# Fitting a nanobody to a 2Fe-2S ferredoxin

A binder for this site has to solve two chemical problems at once. Exposed leucines and isoleucines offer greasy surface to cover, but they lie among glutamates, lysines and loop backbone, polar groups that are costly to bury without a partner.

The target is a 2Fe-2S ferredoxin from Alphaproteobacteria: MLRKIKVTFIINDEEERTVEAPIGLSILEIAHSNDLDLEGACEGSLACATCHVMLEEEFYNKLKKPTEAEEDMLDLAFGLTDTSRLGCQIILTEELDGIKVRLPSATRNIKL

The starting nanobody is: EVQLVESGGGLVQAGGSLRLSCVASGITLKLERIAWYRQPPGNERDWVATIPGDNTTYADSVKGRFTVSRDNAKNTLYLQMNSLEPEDTATYYCWDYDNDIWGQGTLVTVSS

Computed backbone of the complex, before any changes:
Amino acid sequence: MLRKIKVTFIINDEEERTVEAPIGLSILEIAHSNDLDLEGACEGSLACATCHVMLEEEFYNKLKKPTEAEEDMLDLAFGLTDTSRLGCQIILTEELDGIKVRLPSATRNIKL
Amino acid sequence: EVQLVESGGGLVQAGGSLRLSCVASGITLKLERIAWYRQPPGNERDWVATIPGDNTTYADSVKGRFTVSRDNAKNTLYLQMNSLEPEDTATYYCWDYDNDIWGQGTLVTVSS
């Protein structure tokens, strides 16, 4: 069996939904497989910012630093915070067990 | 109707190389939605590599030694394994995580 961790999605700042997610998949894939409203218009190709999510500082600091390409695309996201990442770039590992991922209440697809 | 078939495993000495193949057949598969895992004897399946969009992400234990490539015309993913170590001994699988389909696996044994 695959190793799984717990991921909690925070929706509209009020609802929490915890799922068990296999390591090696991204937050975007997990949100889609659980029917959560996280867009991903470019399917993880770094051509949009519609998979923008926000993290707790603890987990944000555990992630590998975003690439320059991710940073450039994040600058286009609506509602950036200090813990913003693109969900397609967050690959789940065992050290991320218990990660909380806040979904923004609205997204804007930036067509390129 | 969707099938994944791994091949290319075998016995190799430490420091050697192997190239594994994962051939996808059936209805329209997207090779970028297929990931590599491995199962060491007596252990759970561990993540090896995932291809979110055009970026490949590797587990730390194989980074710099393993490389994924693909041939879309042949519907085939490759896993090039260099500088093999005994700890790389495992059955290697590819996984279509959209359809939750695994291949039957190919055994790699690395002797010291």
């Amino acid at each position: 069996m695959l190793r799984k961790i717990k991921v909690t999605f925070i929706i509209n700042d009020e609802e929490e939904r915890t799922v068990e997610a296999p390591i090696g998949l991204s937050i975007l894939e997990i949100a889609h497989s659980n029917d959560l409203d996280l867009e991903g218009a470019c399917e993880g190709s770094l051509a949009c910012a519609t998979c923008h999510v926000m993290l707790e500082e603890e987990f944000y600091n555990k992630l590998k630093k975003p690439t320059e390409a991710e940073e450039d695309m994040l600058d286009l996201a609506f509602g950036l915070t200090d813990t913003s990442r693109l969900g397609c770039q967050i690959i789940l590992t065992e050290e991320l067990d218990g990660i909380k991922v806040r979904l923004p209440s609205a997204t804007r697809n930036i067509k390129l | 109707e969707v099938q994944l078939v791994e091949s290319g495993g075998g016995l190799v000495q430490a420091g050697g190389s192997l190239r594994l193949s994962c051939v996808a057949s059936g209805i329209t598969l997207k090779l970028e939605r297929i990931a590599w895992y491995r199962q060491p004897p007596g252990n759970e399946r561990d993540w090896v590599a995932t291809i979110p969009g055009d970026n490949t992400t590797y587990a730390d234990s194989v980074k710099g030694r393993f490389t994924v490539s693909r041939d879309n015309a042949k519907n085939t993913l490759y896993l090039q394994m260099n500088s093999l170590e005994p700890e790389d001994t495992a059955t290697y699988y590819c996984w279509d995580y959209d359809n939750d389909i695994w291949g039957q696996g190919t055994l790699v044994t690395v002797s010291s």

All structures and binding effects here come from computation, and none has been measured. Residues are numbered sequentially along each chain, without an antibody numbering scheme. Each design is compared with the template, the best design up to that point.

## CDR2 and the hydrophobic surface

The first edit is T57F, in CDR2, where the binder's threonine rests against the target's Ile91. Predicted affinity rises, and this design becomes the template. Phe57 touches both Ile91 and the target's Gln89, while the binder's Asn55 gains a hydrogen bond to Gln89. The ring probably covers more of this patch than threonine could.

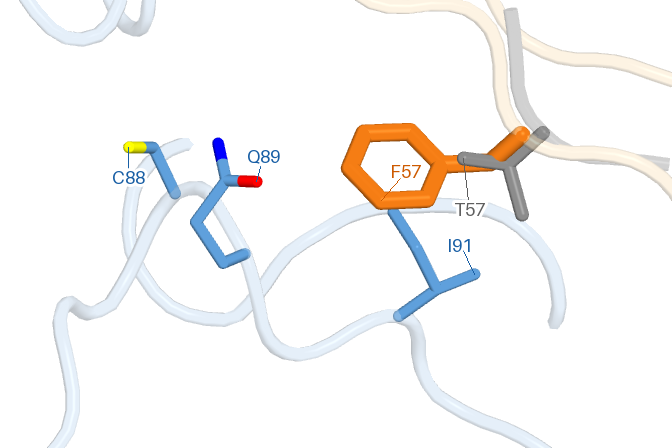
T57F beside target Cys88, Gln89 and Ile91, with the old side chain gray, the new one orange and target residues blue. In every panel, a dashed line is a polar contact in that particular model; the text follows the consensus of the predictions, so the two can differ.

## The Glu29 and Glu43 side

Y97R replaces a CDR3 tyrosine that lies against the target's Leu25 and Glu29. The edit is expected to hurt. Arg97 keeps the Leu25 contact but forms no salt bridge with Glu29, and binder Asp60 loses its bridge to target Lys64. An aromatic surface seems to have been traded for an unpaired charge.

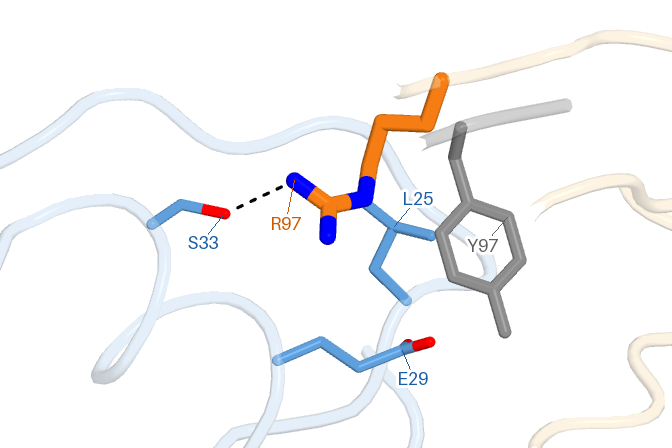
Y97R with target Leu25, Glu29 and Ser33.

K30S shortens a CDR1 lysine that only grazes the target's Glu43 in this template. The design scores below the template. Ser30 finds no lasting partner, and the Asp60 bridge again disappears. Even a loosely placed positive charge may be useful near this acidic surface.

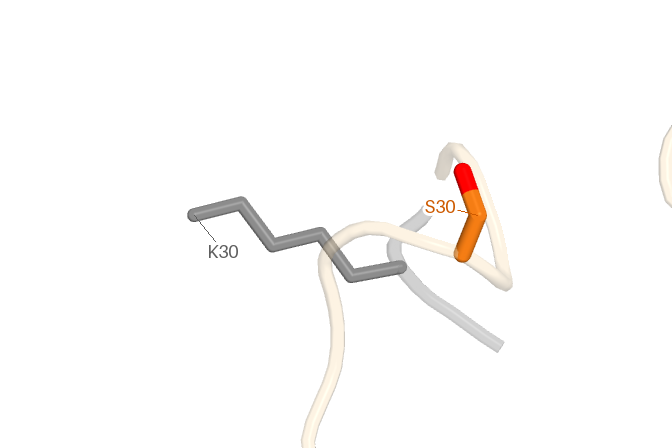
K30S, with the old binder laid onto the new pose and no target residue near enough to draw.

R33I+N55E changes two polar contacts: CDR1's Arg33 forms a salt bridge with target Glu29, and CDR2's Asn55 hydrogen-bonds to target Gln89. The modelled interaction gets much weaker, with no reliable placement of the binder. Removing a positive charge and adding a negative one plausibly suits the nearby glutamates poorly, but the two effects cannot be separated.

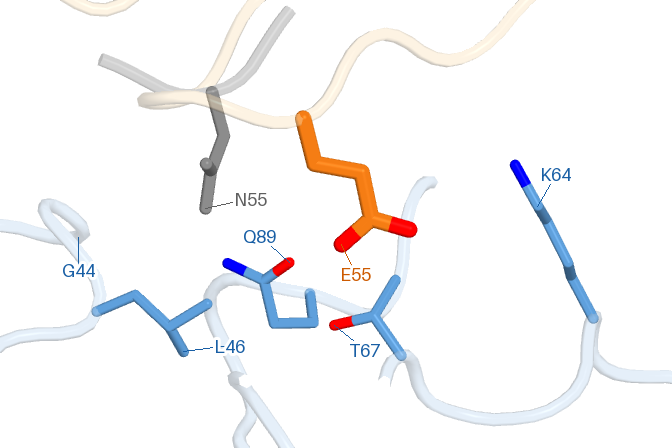
N55E among target Gly44, Leu46, Lys64, Thr67 and Gln89.

## Loop backbone and the CDR3 ring

P52A replaces a CDR2 proline that brushes the target's Gly44. It is predicted to improve binding and joins T57F in the template. The backbone of Ala52 hydrogen-bonds to target Gln89, and the binder's Gly53 makes a backbone-to-backbone bond with Gly44. Proline has no amide hydrogen and restricts the chain, so replacing it probably lets the loop make these bonds. Binder Tyr97 also reaches target Pro22 and Ile30, although the Arg33 and Asp60 salt bridges are lost.

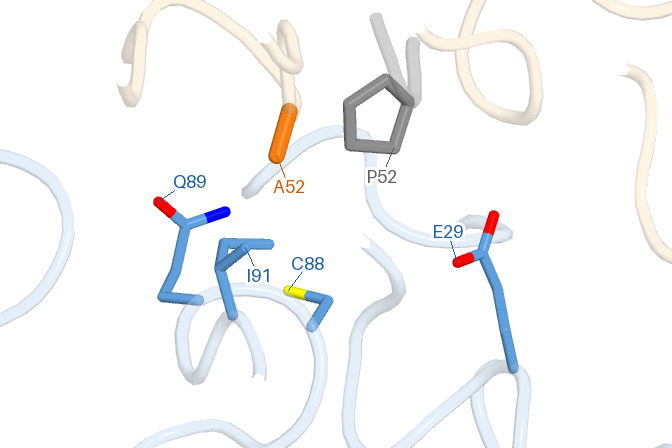
P52A with target Glu29, Cys88, Gln89 and Ile91.

F57V+Y97L removes two binder rings. Phe57 now contacts the target's Lys64 and Ile91, while Tyr97 covers its Pro22, Leu25, Ile30 and Ser33. Predicted affinity falls. Val57 touches only Ile91, and Leu97 only Leu25 and Glu29. The binder shifts, restoring Arg33's salt bridge but breaking the backbone bonds of Ala52 and Gly53.

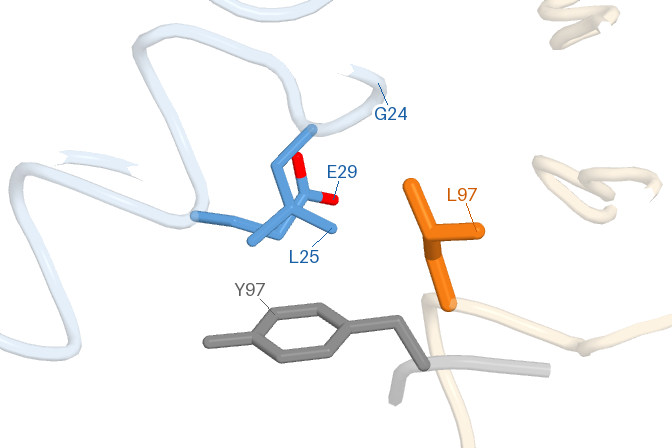
Y97L with target Gly24, Leu25 and Glu29, the old binder laid onto the new pose.

Y97L alone changes the same broadly packed tyrosine while keeping Phe57. This design scores far below the template. Leucine again reaches only Leu25 and Glu29, and binder Lys30 loses the salt bridge it makes to target Glu43 in this template. Leucine apparently cannot span the surface that tyrosine covers, which could also account for the preceding result.

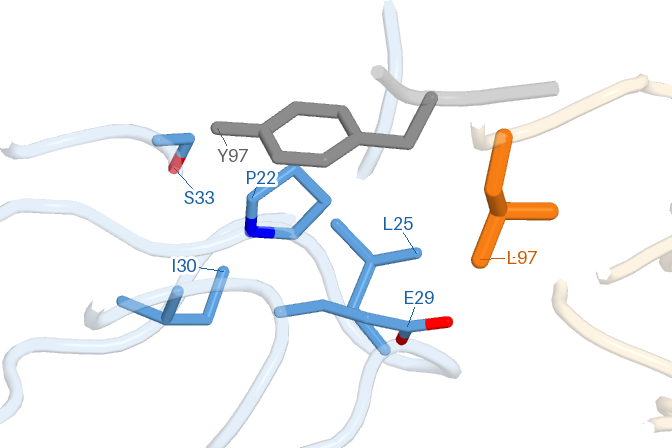
Y97L with target Pro22, Leu25, Glu29, Ile30 and Ser33.

## CDR1 and the neighboring CDR2 turn

R33T edits the binder's arginine, which at this stage only skims target Glu29 and Glu43. It is predicted to impair binding. Thr33 hydrogen-bonds to Glu29, but the Lys30 salt bridge and Ala52's bond to Gln89 both go. A short neutral donor seems a poor substitute for a long cation here.

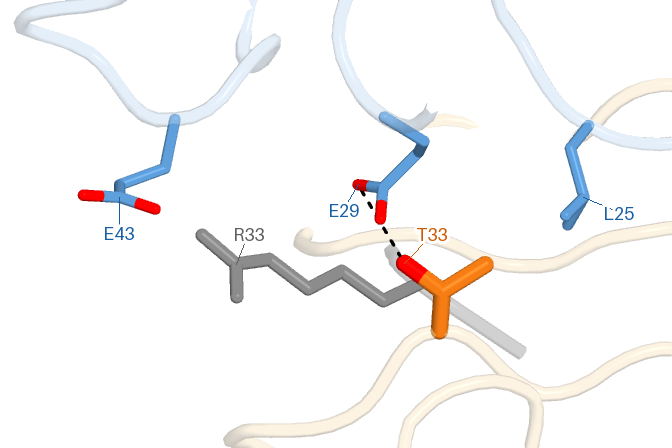
R33T with target Leu25, Glu29 and Glu43.

Next door, E32H replaces a binder glutamate in slight contact with target Glu29, Glu43 and Ser45. The modelled interaction gets weaker. His32 holds no steady contact, and the Lys30 bridge and the Ala52 and Gly53 bonds are lost. Removing an acid near other acids might have relieved repulsion, so charge alone does not explain this; Glu32 may help shape the loop.

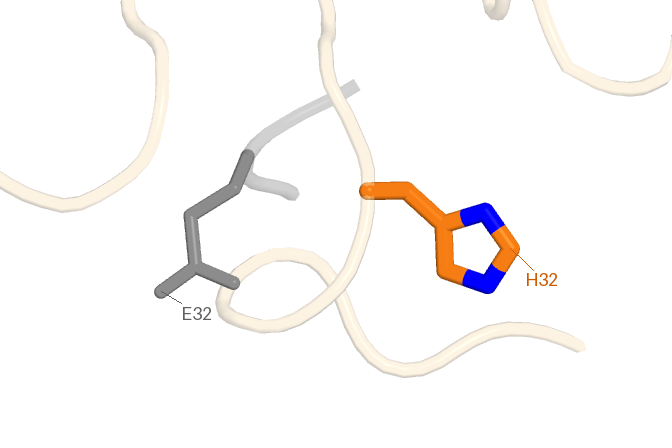
E32H, with the old binder laid onto the new pose and no target residue within drawing range.

A52G strips the methyl from the binder alanine whose backbone bonds to target Gln89. Predicted affinity falls sharply. Gly52 lets go of the target, and Gly53 loses its bond to Gly44. Glycine has the amide hydrogen that proline lacks but is very flexible, so alanine may offer the useful balance of a free donor and a restrained backbone.

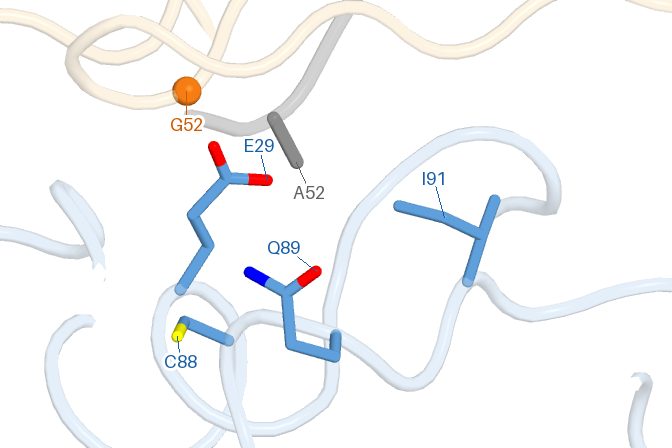
A52G with target Glu29, Cys88, Gln89 and Ile91.

## Around Lys64, Cys88 and Ile91

T56L+F57V alters adjacent CDR2 residues: Thr56 bonds through its backbone to target Lys64, and Phe57 leans on Lys64 and Ile91. The design scores level with the template and is not kept. Leu56 preserves the backbone bond, and Val57 still meets Ile91. A new bond from Asn55 to the Gln89 backbone may help offset the lost Ala52 and Gly53 bonds.

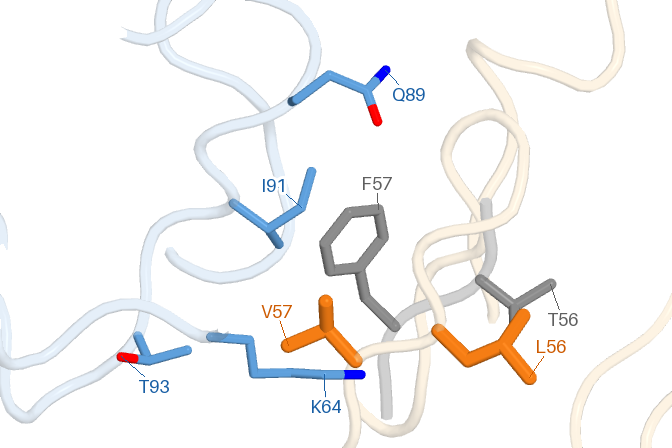
T56L+F57V with target Lys64, Gln89, Ile91 and Thr93.

L31N+F57V pairs the same edit of Phe57 with one at CDR1's Leu31, which has no stable contact with the target. The pair is expected to help, and both edits enter the template. Asn31 merely grazes target Ser45 and Val57 keeps Ile91, but the binder settles into a different pose. Its Arg33 now forms a salt bridge with Glu29 and hydrogen-bonds to the target's Ser26 and Cys88 backbone, while its Lys30 and Tyr37 lose their contacts. That arginine network may explain the gain, though neither edit was tried alone.

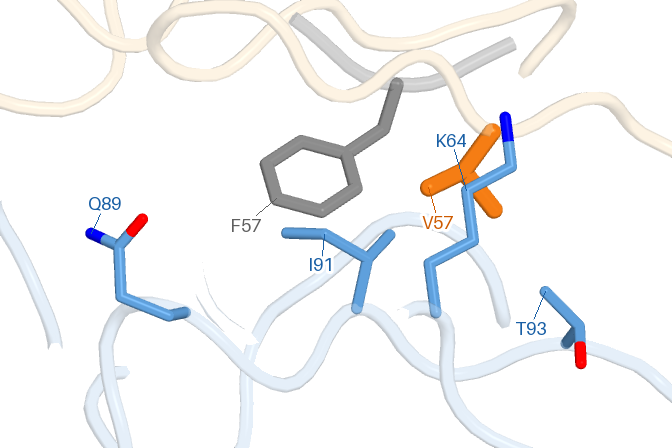
F57V with target Lys64, Gln89, Ile91 and Thr93.

R33H puts histidine in place of the binder arginine linking Ser26, Glu29 and Cys88. Predicted affinity drops steeply, and the model finds no convincing pose. Shorter and mostly neutral, histidine probably cannot serve all three partners.

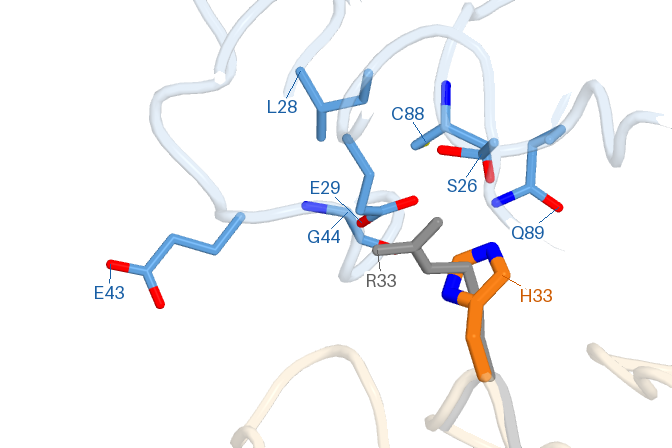
R33H laid onto the template's pose, with target residues including Ser26, Glu29 and Cys88.

T56I changes a binder threonine that now bonds to target Lys64 through both backbone and side chain. Predicted binding is about unchanged, and the template stays. Ile56 retains just the backbone bond, as leucine did, suggesting that the hydroxyl adds little.

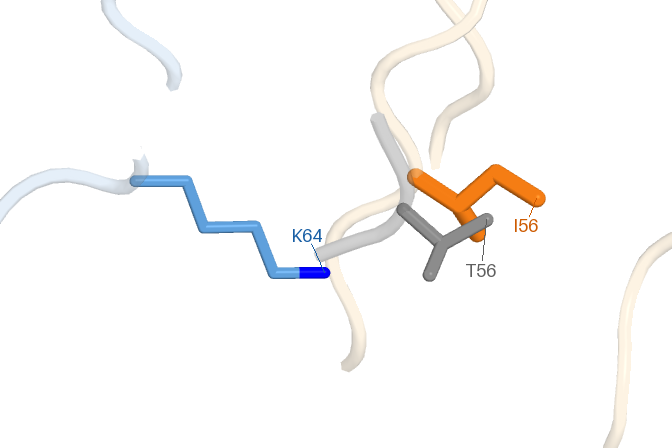
T56I beside target Lys64.

V57L adds one carbon to the binder valine that sits on target Ile91. The design scores far below the template and yields no trustworthy pose. Size alone is no explanation, since phenylalanine fitted earlier. The shifted pose may favor valine's compact shape, but there are no contacts to confirm this.

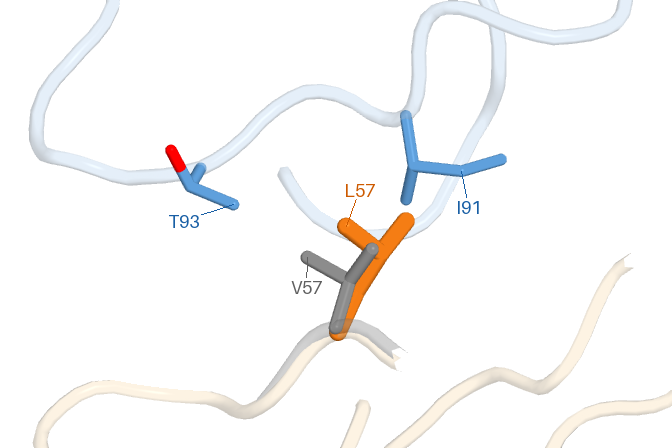
V57L laid onto the template's pose, with target Ile91 and Thr93.

R33F+Y97F changes the binder's networked arginine along with its CDR3 tyrosine, which in this pose contacts target Ile91 and hydrogen-bonds to the Gly24 backbone. The pair is predicted to impair binding severely, leaving the binder's position uncertain. Phenylalanine can supply neither the arginine's charge and donors nor the tyrosine's hydroxyl, and either loss could be responsible.

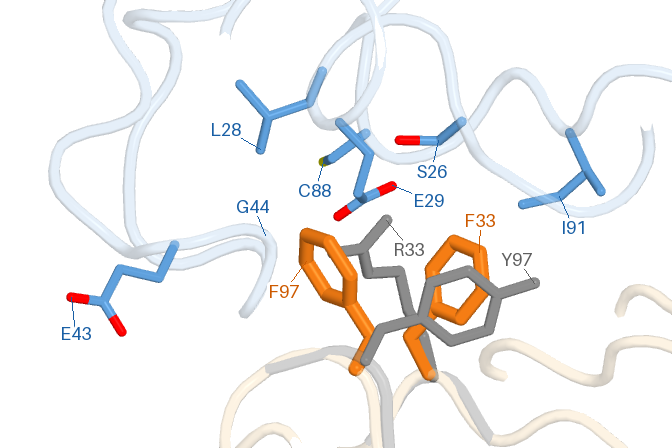
R33F+Y97F laid onto the template's pose, with target residues including Ser26, Glu29, Cys88 and Ile91.

## What this target wants

The best design carries L31N+P52A+T57V and scores far above the start, although its modelled interface is only moderately confident.

Its sequence is: EVQLVESGGGLVQAGGSLRLSCVASGITLKNERIAWYRQPPGNERDWVATIAGDNTVYADSVKGRFTVSRDNAKNTLYLQMNSLEPEDTATYYCWDYDNDIWGQGTLVTVSS

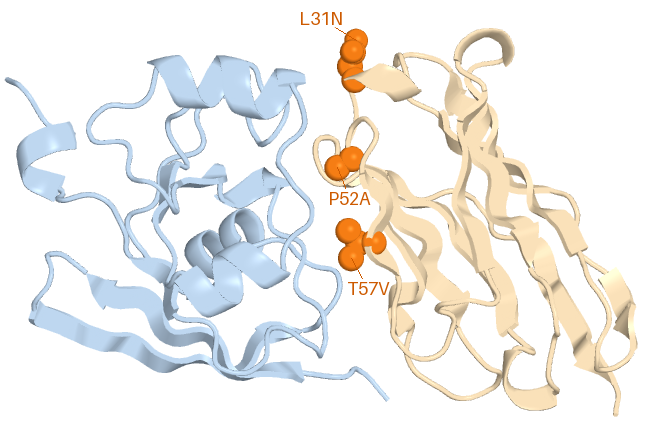
The final complex, with the target pale blue, the binder pale orange and side chains that differ from the start as orange spheres.

The predictions favor a long, positively charged hydrogen-bond donor at binder position 33, where arginine joins the target's Ser26, Glu29 and Cys88. They also favor tyrosine at 97, with its broad ring and a hydroxyl available for the target's backbone. Binder Trp47, Thr50, Val57 and Tyr97 gather around target Ile91, while Trp95 covers Leu25. These tryptophans and Thr50 were never varied, so their importance is inferred from contacts alone.

In CDR2, the predictions prefer alanine to proline or glycine at 52. Position 56 holds the target's Lys64 through its backbone and appears tolerant of other side chains. Position 57 suits a hydrophobe matched to the pose: phenylalanine earlier, and valine, alongside Asn31, in the final arrangement.

The edits to avoid, by these predictions, are shorter or neutral replacements for Arg33, leucine or arginine at 97, and leucine at 57 in the final pose. Lys30 and Glu32 also call for caution, since replacing either lowered predicted affinity even when it had little direct contact with the target.